A lone tryptophan sits at one edge of the site we are looking at, on the calponin-homology domain of nuclear anchorage protein 1 from Caenorhabditis elegans. Beside it runs a helical surface of valines, a phenylalanine and small polar side chains, bordered by arginines.

Here is the target: QSVEQVFLRWINAEIGDLVGGRRVENMDKQWRDGILFCALVSRWRPDVISMREVTNANPRDNLELAFNLAHQHLGVRRLLAVEDMMIEKPDKRSVITYVSQFVRMFG

And here is our starting design, a minibinder of 70 residues: MTYGEELQADAAELKRVAKADAHEGGKLFYRLLDKSIAAAPDEKTAIEAIKVLTGVAVENDPDFPLGPLN

Backbone model:
């Protein structure tokens, strides 16, 4: 099994319901609008991020929110910058490494 | 050497490398993640490997971004 397969299974199991049952299929392009990062924070701190209020209207705002609040409230290291995600195809390994912190804490 | 023994030896090496050179630590982290997950017999073991390796990487240098992954 590959690194990506293991991560995708874990992610879909943990946050699939928070994102309307939308299947998470990659560790790069789908993460650009920041909604999946918000869902990871919301999964364990719904008081910090309510998915009801998260939309795809402003990807930069979503990314900033998720990274800042994950750091502030969950102790997740800032291993990704917003600019790393605001490109056509973010680096999959960087996304996996950032998400691995959630797996360590909650997996 | 068992899977678990090899994972712990790899984690110890990762800790040593990352302490001495954060950039090389980041590169080693992903290589070990790839190795350990590919060799894992099931998902539970793969998740445990992620937890072990990530714990060493972030706890060893709490302010260090894992560089080679960017």
């Amino acid at each position: 099994q590959s690194v990506e397969q293991v991560f995708l299974r874990w992610i879909n199991a943990e946050i699939g319901d928070l994102v309307g049952g939308r299947r998470v299929e990659n560790m790069d392009k789908q993460w650009r609008d920041g909604i999946l990062f918000c869902a990871l924070v919301s999964r364990w701190r719904p008081d910090v991020i309510s998915m009801r209020e998260v939309t795809n209207a402003n990807p930069r705002d979503n990314l900033e929110l998720a990274f800042n609040l994950a750091h502030q409230h969950l102790g997740v290291r800032r291993l990704l910058a917003v600019e790393d995600m605001m490109i056509e195809k973010p680096d999959k390994r960087s996304v996996i490494t950032y998400v691995s912190q959630f797996v360590r804490m909650f997996g | 050497m068992t899977y678990g023994e090899e994972l712990q030896a790899d984690a110890a090496e990762l800790k040593r490398v990352a302490k001495a050179d954060a950039h090389e630590g980041g590169k080693l982290f992903y290589r070990l993640l790839d190795k350990s997950i590919a060799a894992a017999p099931d998902e539970k073991t793969a998740i445990e490997a992620i937890k072990v390796l990530t714990g060493v990487a972030v706890e060893n240098d709490p302010d260090f971004p894992l560089g080679p992954l960017n």

The binder meets the target with its second and third helices and the loop that follows them. Nothing here comes from the bench; the structures and the effects on binding are all computed. We compare each mutant with the working design, meaning the best one so far.

## Mutant 1: position 30

With lysine in place of Tyr30, the binder is predicted to fall far short of the working design. The tyrosine, on helix 2, lies against the target's Arg93 and Ile96. Lysine still reaches Arg93 and adds a backbone hydrogen bond, while the binder's Asp34 gains a salt bridge to that arginine, but the Ile96 contact disappears. A broad ring probably suits this spot better than a positive charge beside another positive charge.

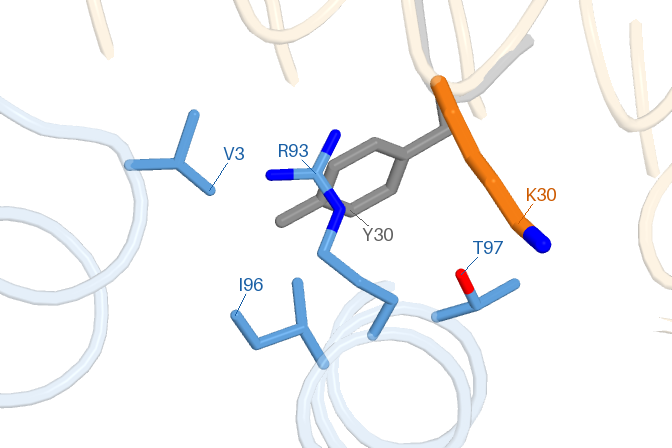
Lysine in place of Tyr30, with the old side chain gray, the new one orange, and the target's Val3, Arg93, Ile96 and Thr97 blue. Each close-up shows one of several predicted models, with close polar atoms joined by dashes; a bond that most other predictions lack is treated as absent in the text.

## Mutant 2: position 29

In terms of predicted binding, leucine in place of Phe29 makes the binder far inferior to the working design. Phenylalanine rests on the target's Thr97, whereas leucine only grazes it, and further along helix 2 the binder's Leu33 loses the target's Val3. Both side chains are hydrophobic, so the difference may be one of reach and shape.

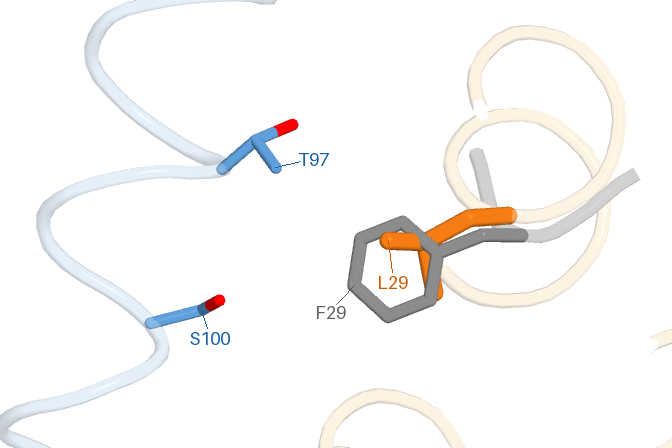
Leucine in place of Phe29, beside the target's Thr97 and Ser100.

## Mutant 3: position 37

Putting aspartate in place of Ile37 hurts modelled binding badly. From helix 2, isoleucine covers the target's Gln1, Val3 and Val6. The mutant cannot be placed reliably on the target, so we have no new contacts to read. Plausibly, a carboxylate pays too much to shed its water against those valines.

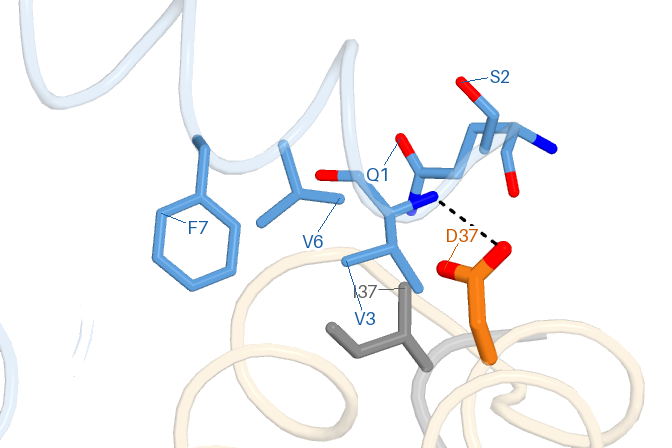
Aspartate in place of Ile37, with the target's Gln1, Val3, Val6 and Phe7.

## Mutant 4: position 63

The short version for asparagine in place of Asp63: better predicted binding. This loop residue only brushes the target's Arg77, before and after. The edit removes a negative charge while keeping nearly the same shape, but the contacts don't tell us why that helps. We carry Asn63 forward.

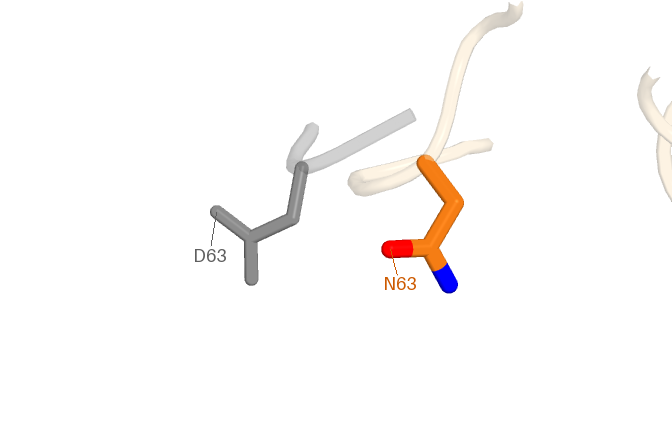
Asparagine in place of Asp63, with the earlier binder overlaid on the new pose and no target residue near enough to draw.

## Mutant 5: positions 34 and 50

With isoleucine in place of Asp34 and phenylalanine in place of Ile50, the binder is expected to trail the working design by a wide margin. Beforehand, Asp34 hardly reaches the target's Val3, while Ile50, on helix 3, nestles against the target's Phe7 and Val103. Afterwards, no trustworthy arrangement emerges. The ring may be too bulky for that space, though we cannot separate the two edits.

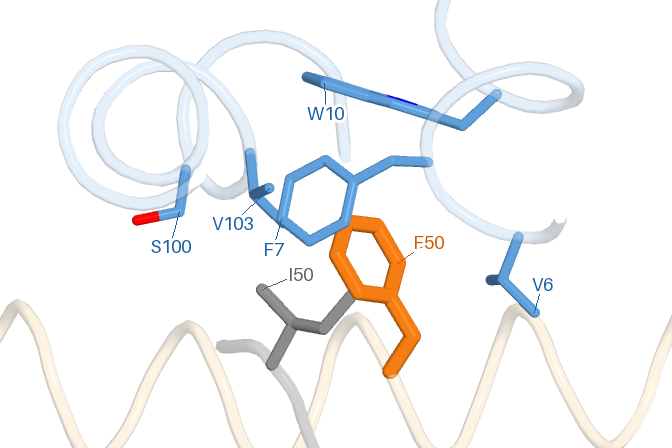
Phenylalanine in place of Ile50, among the target's Val6, Phe7, Trp10 and Val103.

## Mutant 6: position 34

As a partner for the target, the binder with glutamate in place of Asp34 is predicted to be superior to the working design. The charge is unchanged, but the extra methylene turns a glancing touch on the target's Val3 into proper packing, which may explain the gain. Elsewhere, the binder's Val58 picks up the target's Gln101, and its Lys51 stops leaning on the target's Gly107. Glu34 joins Asn63 in the working design.

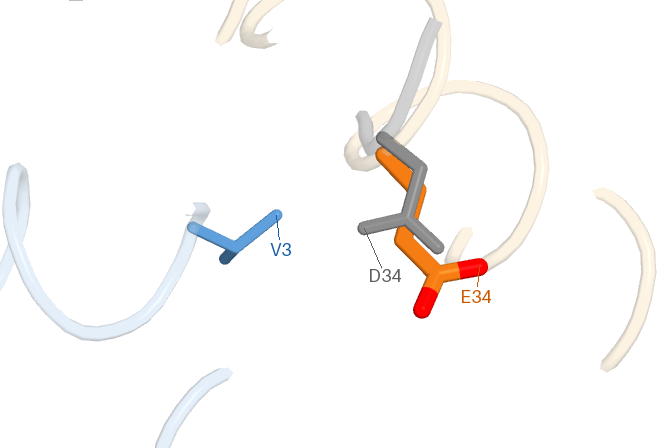
Glutamate in place of Asp34, next to the target's Val3.

## Mutant 7: position 54

Putting isoleucine in place of Thr54 is about neutral for computed binding. Both side chains reach from helix 3 to the target's Ser100, Gln101 and Arg104, but isoleucine has no hydroxyl to hydrogen-bond with Ser100. The salt bridge from the binder's Glu59 to Arg104 goes too. Either these polar contacts are worth little or the added nonpolar surface compensates. Thr54 stays.

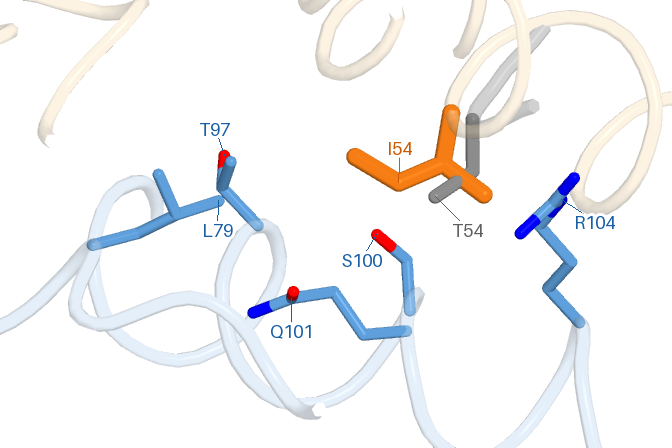
Isoleucine in place of Thr54, facing the target's Ser100, Gln101 and Arg104.

## Mutant 8: positions 29 and 66

In brief, for asparagine in place of Phe29 with histidine in place of Leu66: no real change expected. Asparagine all but loses the target's Thr97. In the loop, where leucine has no lasting partner, histidine settles on the target's Leu79, and their backbones hydrogen-bond. That gain might offset a loss at position 29, so the ring is evidently not required in every setting. We keep neither edit.

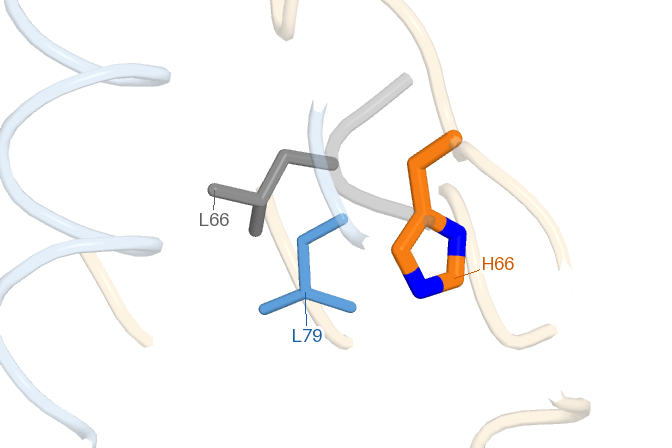
Histidine in place of Leu66 near the target's Leu79, with the earlier binder overlaid on the new pose.

## Mutant 9: position 50

With methionine in place of Ile50, the modelled binder greatly underperforms the working design. Isoleucine touches the target's Phe7, Ser100 and Val103; methionine retains only Phe7. Its helix 3 neighbours also let go, Ala46 of the target's Val6 and Ile47 of the target's Trp10. A compact, branched side chain seems to seat this helix better than a long, flexible one.

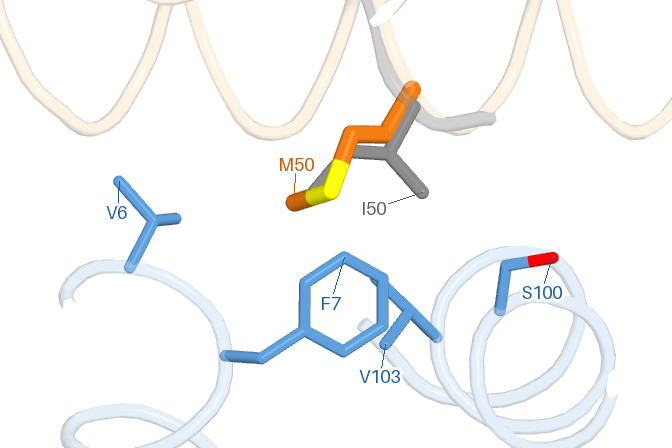
Methionine in place of Ile50, with the target's Val6, Phe7, Ser100 and Val103.

## Mutant 10: position 33

For binding the target, isoleucine in place of Leu33 is predicted to leave the binder far below the working design. Either isomer sits on the target's Val3, and the shifts elsewhere are mixed, so the contacts don't explain so large a drop. Branching next to the backbone may fit helix 2 less comfortably.

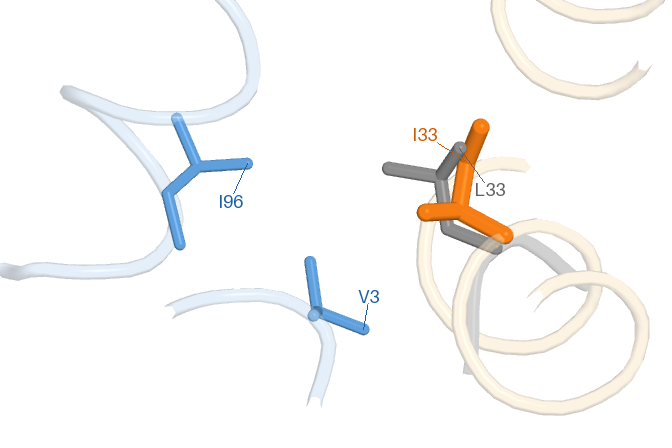
Isoleucine in place of Leu33, beside the target's Val3 and Ile96.

## Mutant 11: positions 47 and 69

Asparagine in place of Ile47, together with glutamine in place of Leu69, sharply weakens predicted binding. Ile47 lies against the target's Trp10, Val103 and Gly107, while the smaller, polar asparagine merely skims that patch. In the loop, glutamine stays on the target's Arg93 but without leucine's backbone hydrogen bond. Lost hydrophobic cover at position 47 is a reasonable suspect, although neither edit is tested alone.

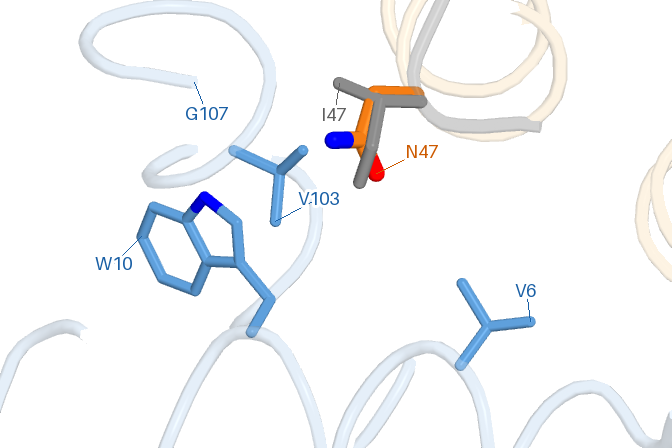
Asparagine in place of Ile47, with the target's Val6, Trp10, Val103 and Gly107.

## Mutant 12: positions 34 and 50

The short version for glutamine in place of Glu34 plus methionine in place of Ile50: much worse binding expected. Glutamine preserves the contact with the target's Val3. Methionine meets the target's Val6 and Phe7 but again abandons Ser100 and Val103. Since methionine alone produces a large drop, it could account for this one, and we learn little about the charge at position 34.

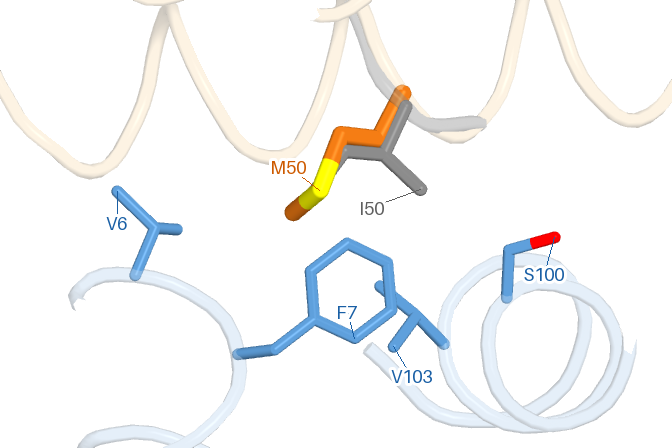
Methionine in place of Ile50 in the double mutant, among the target's Val6, Phe7, Ser100 and Val103.

## Mutant 13: position 62

With leucine in place of Pro62, the binder is predicted to roughly match the working design. Proline's backbone hydrogen-bonds to the target's Arg77, whereas leucine finds no stable contact. Next door, the binder's Asp61 trades its own backbone bond with Arg77 for a salt bridge, so the loop apparently has other ways to hold that arginine. We retain proline.

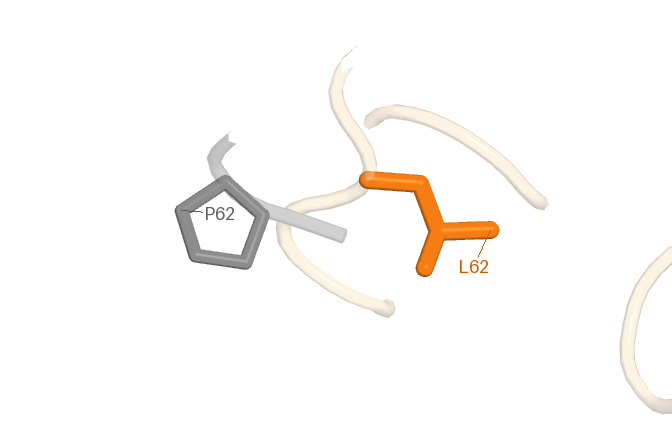
Leucine in place of Pro62, with the earlier binder overlaid on the new pose and no target residue within drawing range.

## Mutant 14: position 69

In terms of modelled binding, tryptophan in place of Leu69 puts the binder on par with the working design. Leucine contacts the target's Arg93 and makes a backbone hydrogen bond to it. Tryptophan gives up that bond and spreads across Arg93 and Ser94. The end of the loop seems to have room for bulk without rewarding it, and Leu69 remains.

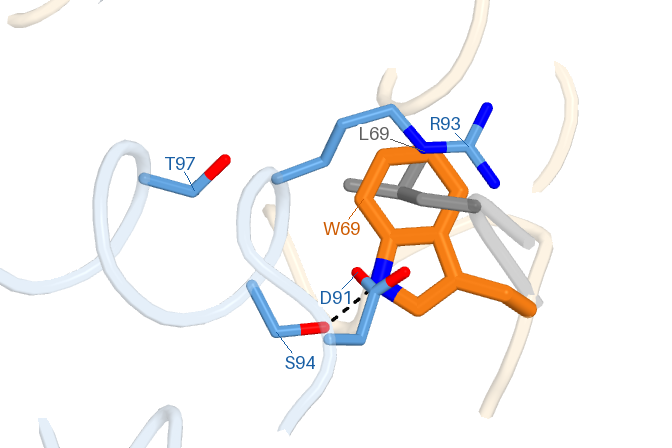
Tryptophan in place of Leu69, near the target's Asp91, Arg93, Ser94 and Thr97.

## Mutant 15: positions 61 and 66

Valine in place of Asp61, along with valine in place of Leu66, is essentially neutral for predicted binding. Position 61 keeps its hydrogen bond to the target's Arg77, which uses the binder's backbone and so needs no particular side chain. Val66 tucks against the target's Leu79, Ser94 and Thr97, where leucine holds nothing consistently. The added contact brings no clear benefit, and the working design stands.

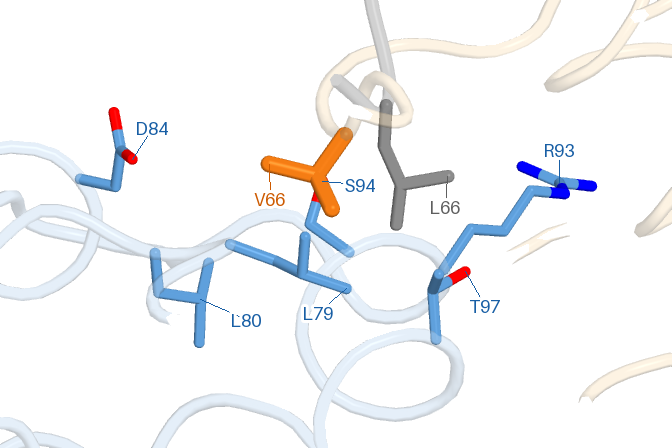
Valine in place of Leu66, with the target's Leu79, Leu80, Ser94 and Thr97.

## Mutant 16: positions 61 and 64

In short, for valine in place of Asp61 with glutamate in place of Phe64: stronger computed binding. The edited residues show little change. Val61 keeps the backbone bond to the target's Arg77, and Glu64, like the phenylalanine, scarcely meets the target around Leu79.

Look instead at the binder's Asn63. It now lies on Arg77 and hydrogen-bonds to the target's His71 and the backbone of its Arg78, while the binder's Pro62 releases Arg77. Moving the negative charge along the loop may help it settle differently, but the credit belongs to the pair. Both edits go forward.

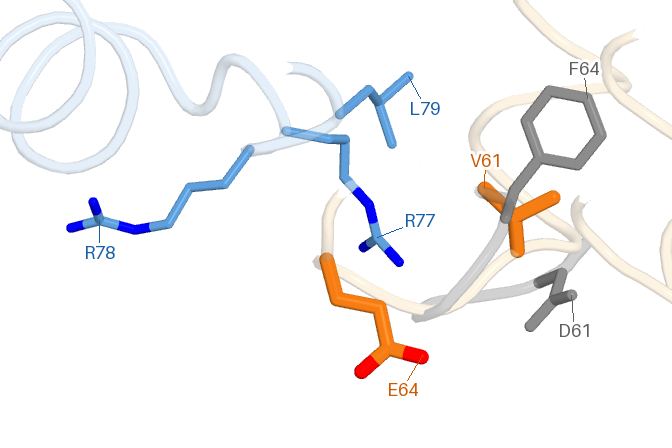
Valine in place of Asp61 and glutamate in place of Phe64, alongside the target's Arg77, Arg78 and Leu79.

## Mutant 17: position 63

With methionine in place of Asn63, the binder is expected to underperform the working design. Methionine touches the target's His71 and Arg77, but the hydrogen bonds to His71 and the Arg78 backbone are gone. Recall that aspartate also ranks below asparagine. This suggests a preference for a neutral amide, which can both donate and accept hydrogen bonds.

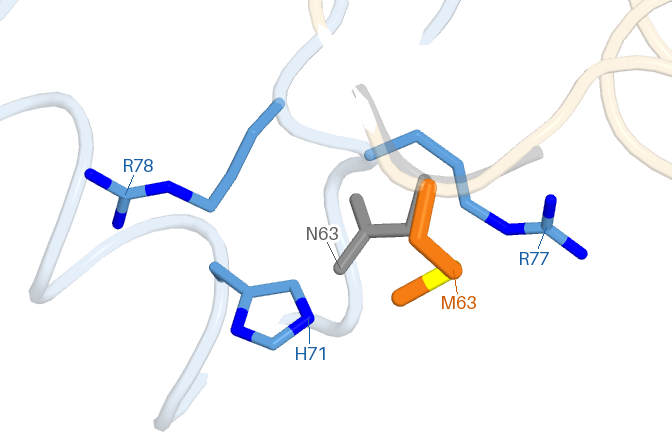
Methionine in place of Asn63, by the target's His71, Arg77 and Arg78.

## Mutant 18: positions 58 and 63

As for predicted binding, aspartate in place of Val58 and tryptophan in place of Asn63 make the binder far inferior to the working design. On helix 3, position 58 exchanges packing against the target's Arg77 and Gln101 for a salt bridge with Arg104. Tryptophan rests on the target's Leu79 and makes none of asparagine's hydrogen bonds. The new ion pair apparently cannot cover these losses, though each edit's share is unknown.

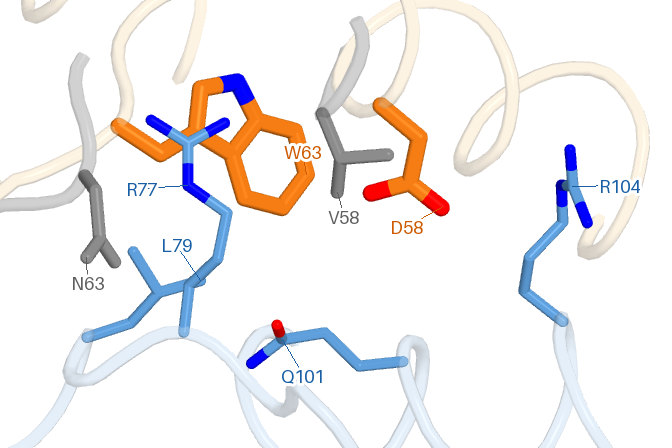
Aspartate in place of Val58 and tryptophan in place of Asn63, with the target's Arg77, Leu79, Gln101 and Arg104 and the earlier binder overlaid on the new pose.

## Mutant 19: position 58

Putting threonine in place of Val58 leaves modelled binding about where it is. Threonine has valine's shape, with a hydroxyl replacing a methyl. It loses the packing on the target's Arg77 and Gln101, but both it and the binder's Glu59 form backbone hydrogen bonds to Arg77. That looks like an even trade, and Val58 stays.

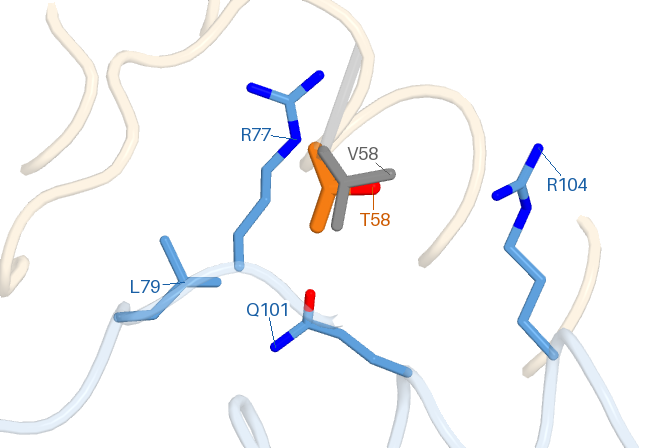
Threonine in place of Val58, with the target's Arg77, Leu79, Gln101 and Arg104.

## What this target wants

The best design overall is mutant 16, predicted to bind far better than the start. It carries glutamate in place of Asp34, valine in place of Asp61, asparagine in place of Asp63 and glutamate in place of Phe64.

Here is its sequence: MTYGEELQADAAELKRVAKADAHEGGKLFYRLLEKSIAAAPDEKTAIEAIKVLTGVAVENVPNEPLGPLN

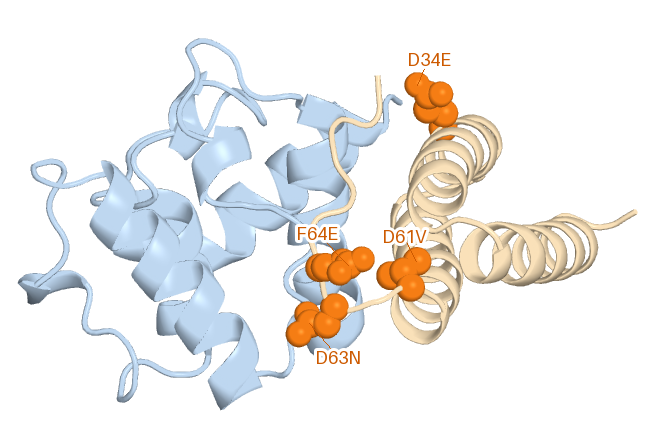
The whole final complex, with the target pale blue, the binder pale orange and the side chains that differ from the start as orange spheres.

The predictions favor a closely fitted hydrophobic face on the binder's helices. On helix 2, that means Tyr30 against the target's Arg93 and Ile96, preferably Phe29 on its Thr97, and Leu33, Ile37 and the longer acid Glu34 around its Val3. On helix 3, it means branched, nonpolar Ile50, and probably Ile47, on the patch around the target's Phe7 and Val103. Binder positions 54 and 58 each accept threonine or a branched hydrophobic residue of similar shape.

In the binder's loop, the predictions favor Asn63, accompanied by Val61 and Glu64, hydrogen-bonding to the target's His71 and Arg78 backbone, while positions 62, 66 and 69 are more forgiving. They argue against lysine at 30, aspartate at 37 and a greasy replacement for the amide at 63. They also warn against treating hydrophobic residues as interchangeable: at positions 29, 33 and 50, even a conservative edit carries a large predicted cost.